# Editing a minibinder against UPF0311 protein D3874_02860

The target is the bacterial UPF0311 protein D3874_02860.

Target sequence: MPQLQSELLFTVFAGLAPPIDIGPSGAGHMLPVYVTGGSFTGPRLRGKVLPGGGDWLRLRADGSGAIDVRICLQTDDGATIFVSYGGRLVIPPEIFAQVMDFGAAQAVDPSRYYFRTNPLFETGSADYAWLNNVVAVGQGRIGDGGVTYEVFAIT

Starting binder: SNLSPEEKLIKFLEKIQEKTGDEEVEKLLELVKNPESTEEELMSQFFRAYFKLKKKGVGISNKTFNELFIYFHDFVQEKRREREERERQ

Every structure and every verdict on binding here is a prediction drawn from a modelled interface, not a measurement.

1. The first design makes three edits to the starting binder: S44N, F51L and I70A. In helix 3, S44 lies against the target's P24 and hydrogen-bonds to its H29, while F51 rests on target L31. In helix 4, I70 touches target E94. With these edits, binding is predicted to be poorer, and the starting binder remains the parent. The variant finds no reliable placement, so its contacts cannot be read. Asparagine may be too large for the serine's site, and the other edits remove nonpolar surface, but their effects cannot be separated.

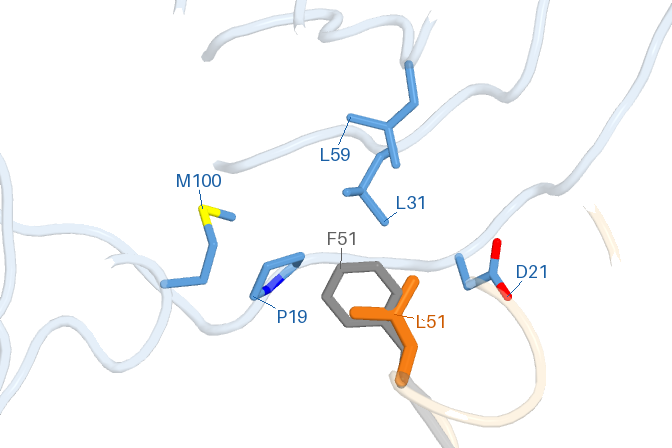
F51L beside target P19, D21, L31, L59 and M100, with the old side chain gray, the new one orange and the target's residues blue. Throughout, dashed lines are the polar contacts of just the one model drawn; some don't hold up in repeat predictions, and the text doesn't count them.

2. K54Y replaces a helix 3 lysine that forms a salt bridge with the target's D101. Computed against the parent, the outcome is strongly negative for binding, and the edit is dropped. No dependable complex emerges. Tyrosine cannot offer the aspartate a positive charge, and its rigid ring needs more room than a flexible lysine. Either could explain the loss, which this time belongs to a single position.

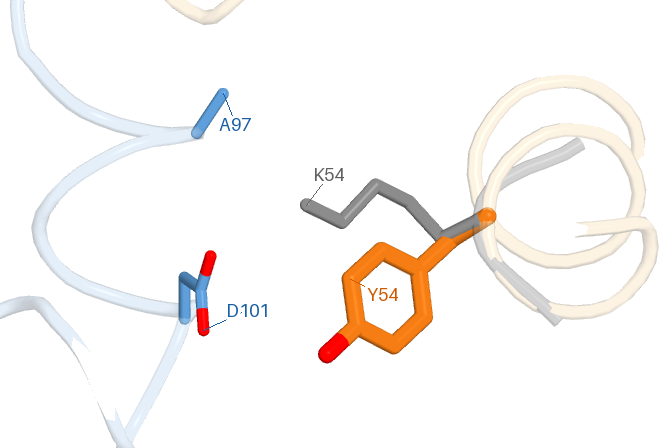
K54Y, laid onto the parent's pose, near target A97 and D101.

3. Y50F, F69M and H73M come together. The binder's Y50 sits on target F96 and A97, its F69 on target P93 and F96, and its H73 on target P93. Binding would probably be improved by these edits, and the design becomes the parent. Each new side chain keeps its predecessor's partners. Elsewhere, binder N66 gains packing against target A97, and binder R48 loses its salt bridge to target D21. The target patch formed by P93, F96 and A97 is nonpolar, so removing a hydroxyl and an imidazole may lower the cost of burial, while flexible methionines may fit it more closely. The gain belongs to the three as a group.

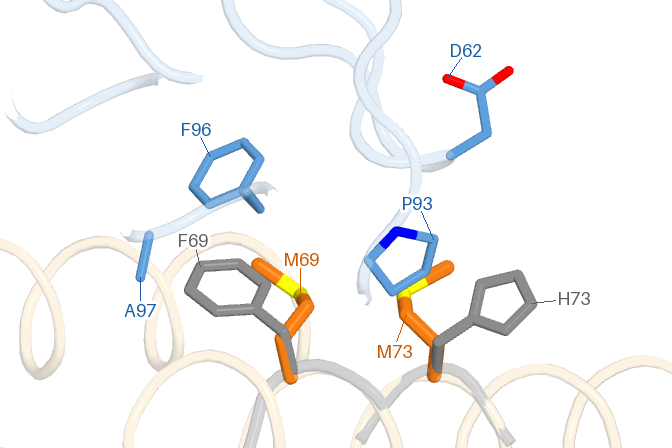
F69M and H73M with target D62, P93, F96 and A97.

4. I70V shortens a helix 4 side chain that now lies against the target's P93 and E94. The design is predicted to be an improvement on the parent, and V70 is carried forward. Valine touches the same target residues with one carbon fewer. The contacts do not explain the gain, though a smaller branched group may sit more easily against this loop.

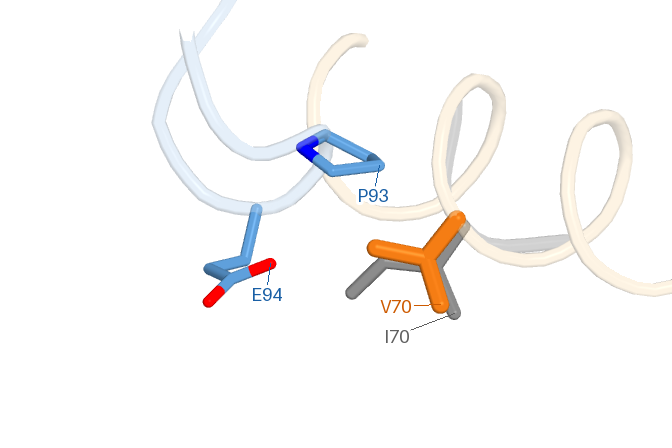
I70V next to target P93 and E94.

5. R80K changes an arginine farther along helix 4 that only grazes the target's A61. With this edit in place, the binder is expected to outperform the parent, and it takes the parent's place. K80 keeps the positive charge but has no lasting contact with the target. No new interaction accounts for the improvement, although the result suggests that the arginine's glancing contact is dispensable.

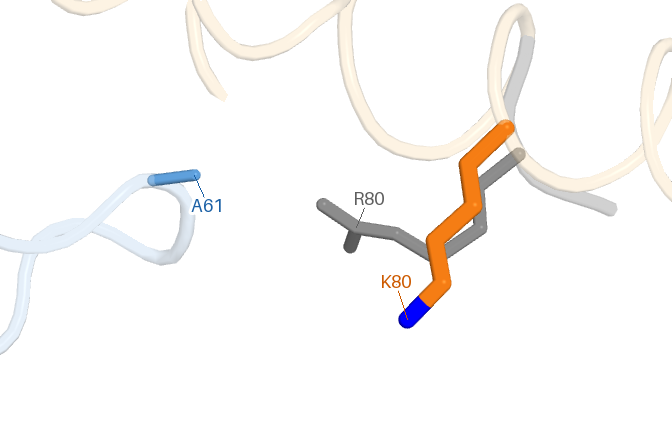
R80K and target A61.

6. M43V alters the helix 3 methionine that rests on the target's A61. Carrying this edit, the binder is impaired in predicted binding, so M43 stays. Valine still reaches target A61, and binder F51 gains contact with target F96, but binder S44 loses its hydrogen bond to target H29. Valine is short and branches close to the backbone, whereas methionine is long and pliable. The exchange may change how the helix sits against the target, at the expense of the neighbouring polar contact.

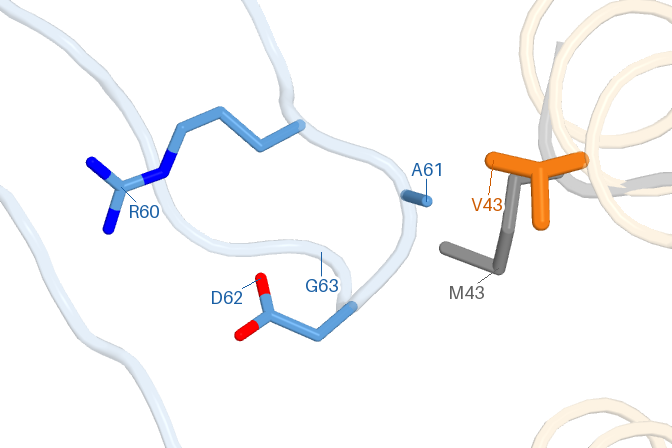
M43V beside target R60, A61, D62 and G63.

7. The next design combines F47L, F51Y and M69K. The binder's F47 lies among target H29, L59, G63 and F96. Its F51 meets target L31, L59 and M100, and its M69 covers target P93 and F96. If these edits are made, binding is likely to be much poorer, and none is kept. The model cannot place the binder with confidence. The edits shrink one side chain and bring a hydroxyl and a charge onto largely hydrophobic surface. Polar groups are costly to bury without partners, which is a plausible cause, though no single edit can be blamed.

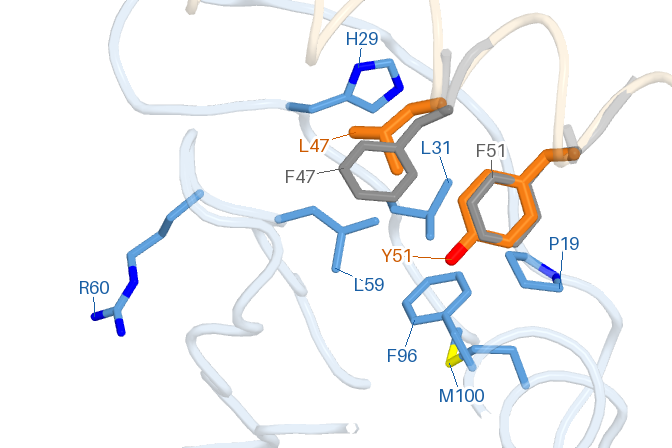
F47L and F51Y, laid onto the parent's pose, among target P19, H29, L31, L59, R60, F96 and M100.

8. A49V enlarges a helix 3 residue that makes no sustained contact with the target. The computed outcome is essentially flat for binding, and the parent keeps its alanine. The valine does not engage the target either. Although both of its neighbours in sequence belong to the interface, the turn of the helix apparently directs this side chain elsewhere, where added nonpolar bulk earns nothing.

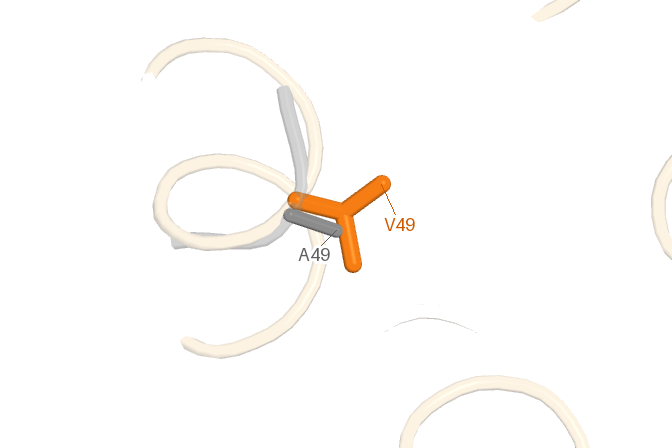
A49V, with no target residue close enough to be drawn.

9. R48K, F65W and M69F are made together. In the parent, R48 hydrogen-bonds to the backbone of target I22, F65 rests on target A97, and M69 lies on target P93 and F96. Binding would probably be left about the same, and the parent is unchanged. K48 only brushes target D21 and H29, while W65 and F69 keep the partners of the residues they replace. The target's nonpolar patch seems to accept different large hydrophobic groups, and the backbone hydrogen bond seems inessential, although gains and losses could be cancelling.

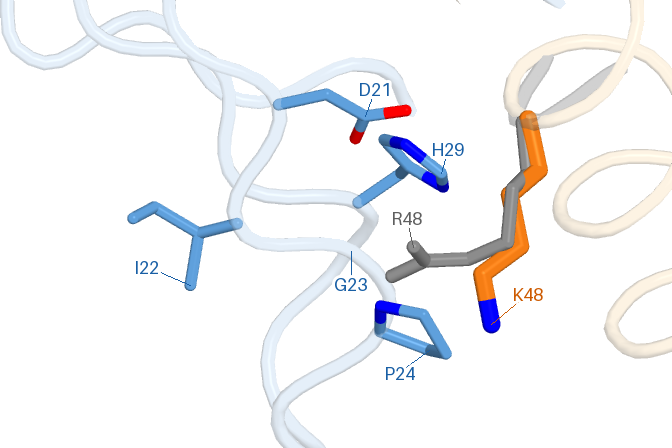
R48K near target D21, I22, G23, P24 and H29.

10. M43Q, F65T and M73E replace binder side chains that touch the target's A61, A97 and P93, respectively. The prediction is a large regression from the parent, and the edits are discarded. No trustworthy binding arrangement is found. Each edit sets a polar or charged group against an alanine or proline side chain, neither of which can repay the loss of water with a hydrogen bond. That shared mismatch is a likely reason, though its division among the sites is unknown.

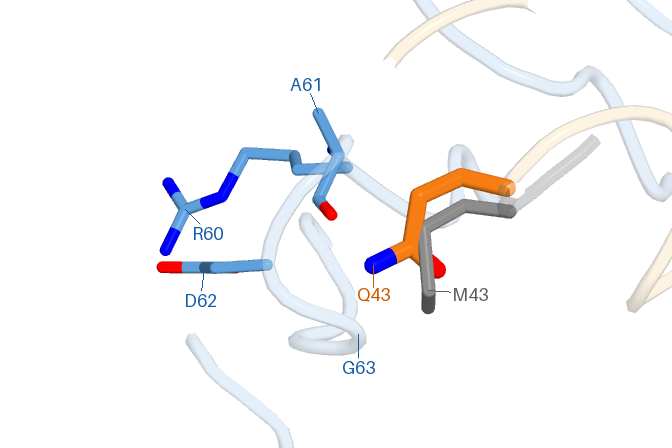
M43Q, laid onto the parent's pose, beside target R60, A61, D62 and G63.

11. E40G, M43I and R48K all fall in helix 3. The binder's E40 skims target A61, its M43 packs against that same alanine, and its R48 bonds to the backbone of target I22. With these edits in place, the binder is predicted to underperform the parent by a wide margin, and it is set aside. Its position on the target is too uncertain to show contacts. R48K also appears in the neutral design 9, so suspicion falls more on the other edits. Isoleucine repeats the branching of the valine in design 6, and glycine may loosen the helix.

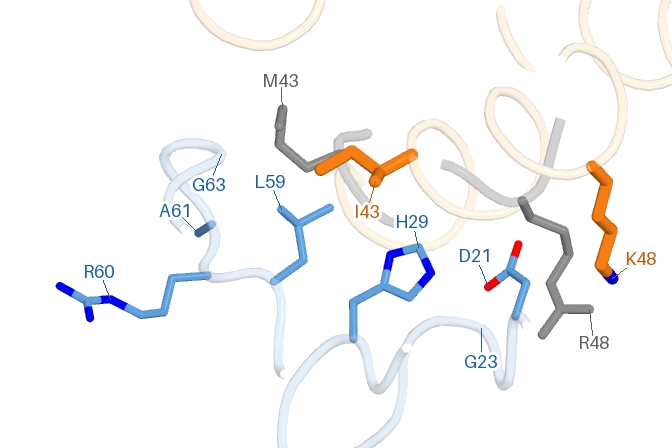
M43I and R48K with target D21, G23, H29, L59, R60, A61 and G63.

12. M43G, F47W and R48L change the same helix. M43 contacts target A61, F47 contacts target H29, L59, G63 and F96, and R48 bonds to the backbone of target I22. Carrying these edits, the binder is severely impaired in modelled binding, and the parent stands. G43 scarcely reaches target A61. W47 keeps the phenylalanine's partners and adds a hydrogen bond to the backbone of target R60, while L48 meets target P24 and binder M73 picks up target D62. However, binder S44 loses its hydrogen bond to target H29, binder F51 leaves target M100, and binder K54 loses its salt bridge to target D101. A gap at position 43 beside a larger ring at 47 may shift the helix, so that the new contacts come at the cost of established ones along its length.

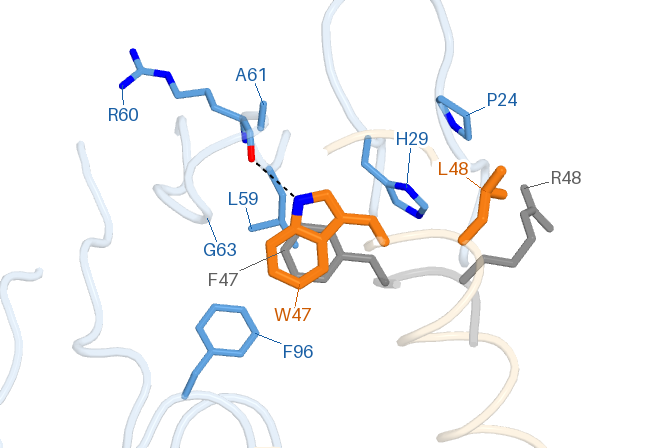
F47W and R48L among target P24, H29, L59, R60, A61, G63 and F96.

13. This design carries F46W, N66G and Y71K. The binder's F46 and Y71 have no regular contact with the target. Its N66 hydrogen-bonds to the backbone of target E94, F96 and A97, and lies against target E94, I95 and A97. If these edits are made, binding is likely to be better, and the design becomes the parent. W46 and K71 remain off the interface, and G66 only grazes target P93 and E94. Elsewhere, binder R48 trades its bond to the backbone of target I22 for a salt bridge with target D21, and binder F51 gains contact with target F96. Removing the asparagine may let the binder settle more favourably, or the other edits may act through its fold. None is tested alone, but the asparagine's hydrogen bonds are evidently not required for a good prediction.

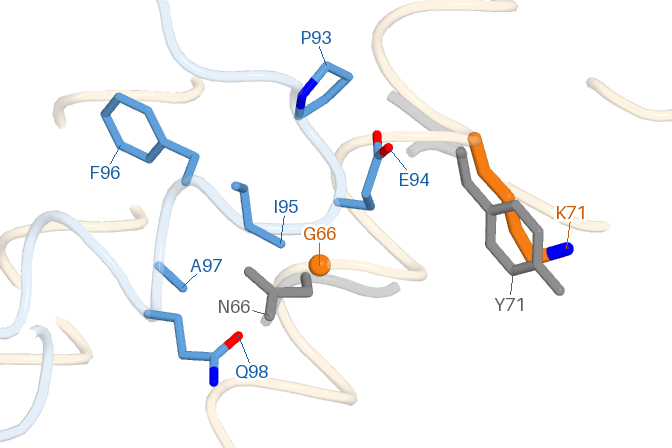
N66G and Y71K, with the target stretch from P93 to Q98.

14. M43I, S44I and M69D follow. The binder's M43 rests on target A61, and its M69 on target P93 and F96. Its S44 lies against target P24 and hydrogen-bonds to target H29, including through a backbone contact. Computed against the parent, the outcome is sharply negative for binding, and the edits are not retained. The model settles on no convincing complex. Any of them could contribute: position 43 is again branched, position 44 loses its hydroxyl and gains bulk, and position 69 presents a carboxylate to a nonpolar patch.

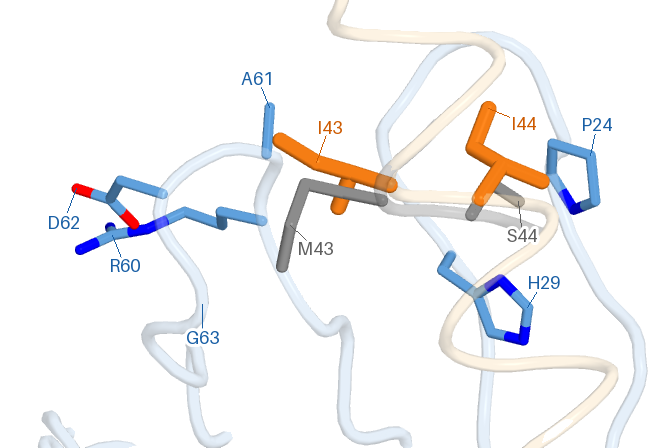
M43I and S44I, laid onto the parent's pose, near target P24, H29, R60, A61, D62 and G63.

15. E40Y, F47V and M69F are combined. The binder's E40 just reaches target A61, its F47 lies on target H29, L59 and F96, and its M69 covers target P93 and F96. Binding would probably be badly compromised, and the parent is kept. Y40 spreads over target P24, G28 and A61 and hydrogen-bonds to the backbone of target H29, while binder M43 gains target G63 and F69 keeps the methionine's partners. V47, however, touches only target L31 and L59. Binder F51 loses target L59 and F96, and binder S44 loses its backbone hydrogen bond to target H29. Since F69 is tolerated in design 9, the likelier cause lies in helix 3, where valine may underfill the central site or tyrosine may displace the helix.

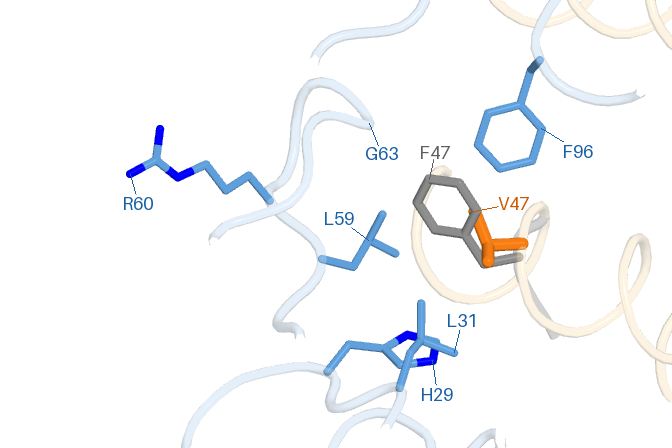
F47V among target H29, L31, L59, R60, G63 and F96.

The best design overall is design 13, which is predicted to bind far better than the start and has a confidently modelled interface. It carries F46W, Y50F, N66G, F69M, I70V, Y71K, H73M and R80K.

Final binder: SNLSPEEKLIKFLEKIQEKTGDEEVEKLLELVKNPESTEEELMSQWFRAFFKLKKKGVGISNKTFGELMVKFMDFVQEKKREREERERQ

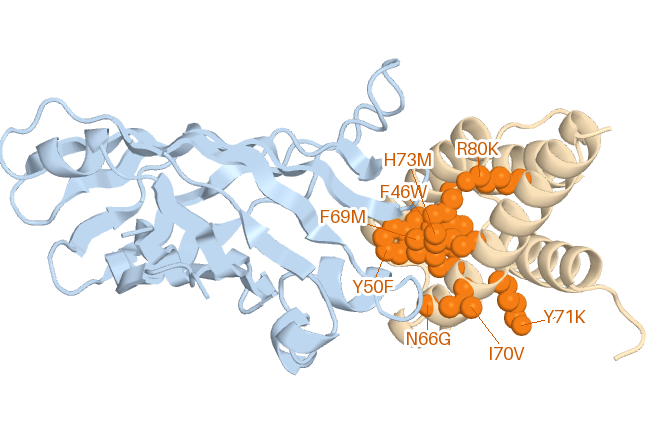
The whole final complex, with the target pale blue, the binder pale orange and the side chains that differ from the start shown as orange spheres.

The predictions favour a hydrophobic face built from binder helices 3 and 4. At its centre, phenylalanine at 47 meets target H29, L59 and F96, and phenylalanine at 51 meets target L31, L59, F96 and M100. Every design that replaces either fares worse, though always with other edits present. Over target P93, F96 and A97, the favoured side chains are nonpolar: phenylalanine at 50, an aromatic ring at 65, methionine or phenylalanine at 69, and methionine at 73. Valine is preferred to isoleucine at 70, and position 43 does best with a long, unbranched methionine against target A61.

Around this face, the predictions favour a few polar contacts. Lysine at 54 pairs with target D101, which also accepts a hydrogen bond from binder N62, and a small serine at 44 bonds to target H29. Arginine at 48 can pair with target D21, but that contact appears more negotiable, and position 66 can do without a side chain. The changes to avoid are charged or polar groups on the nonpolar patch, short or branched residues at 43, resizing the ring at 47, and replacing the lysine at 54 with tyrosine. Extra contacts at the edge do not rescue predicted binding when the established ones are disturbed.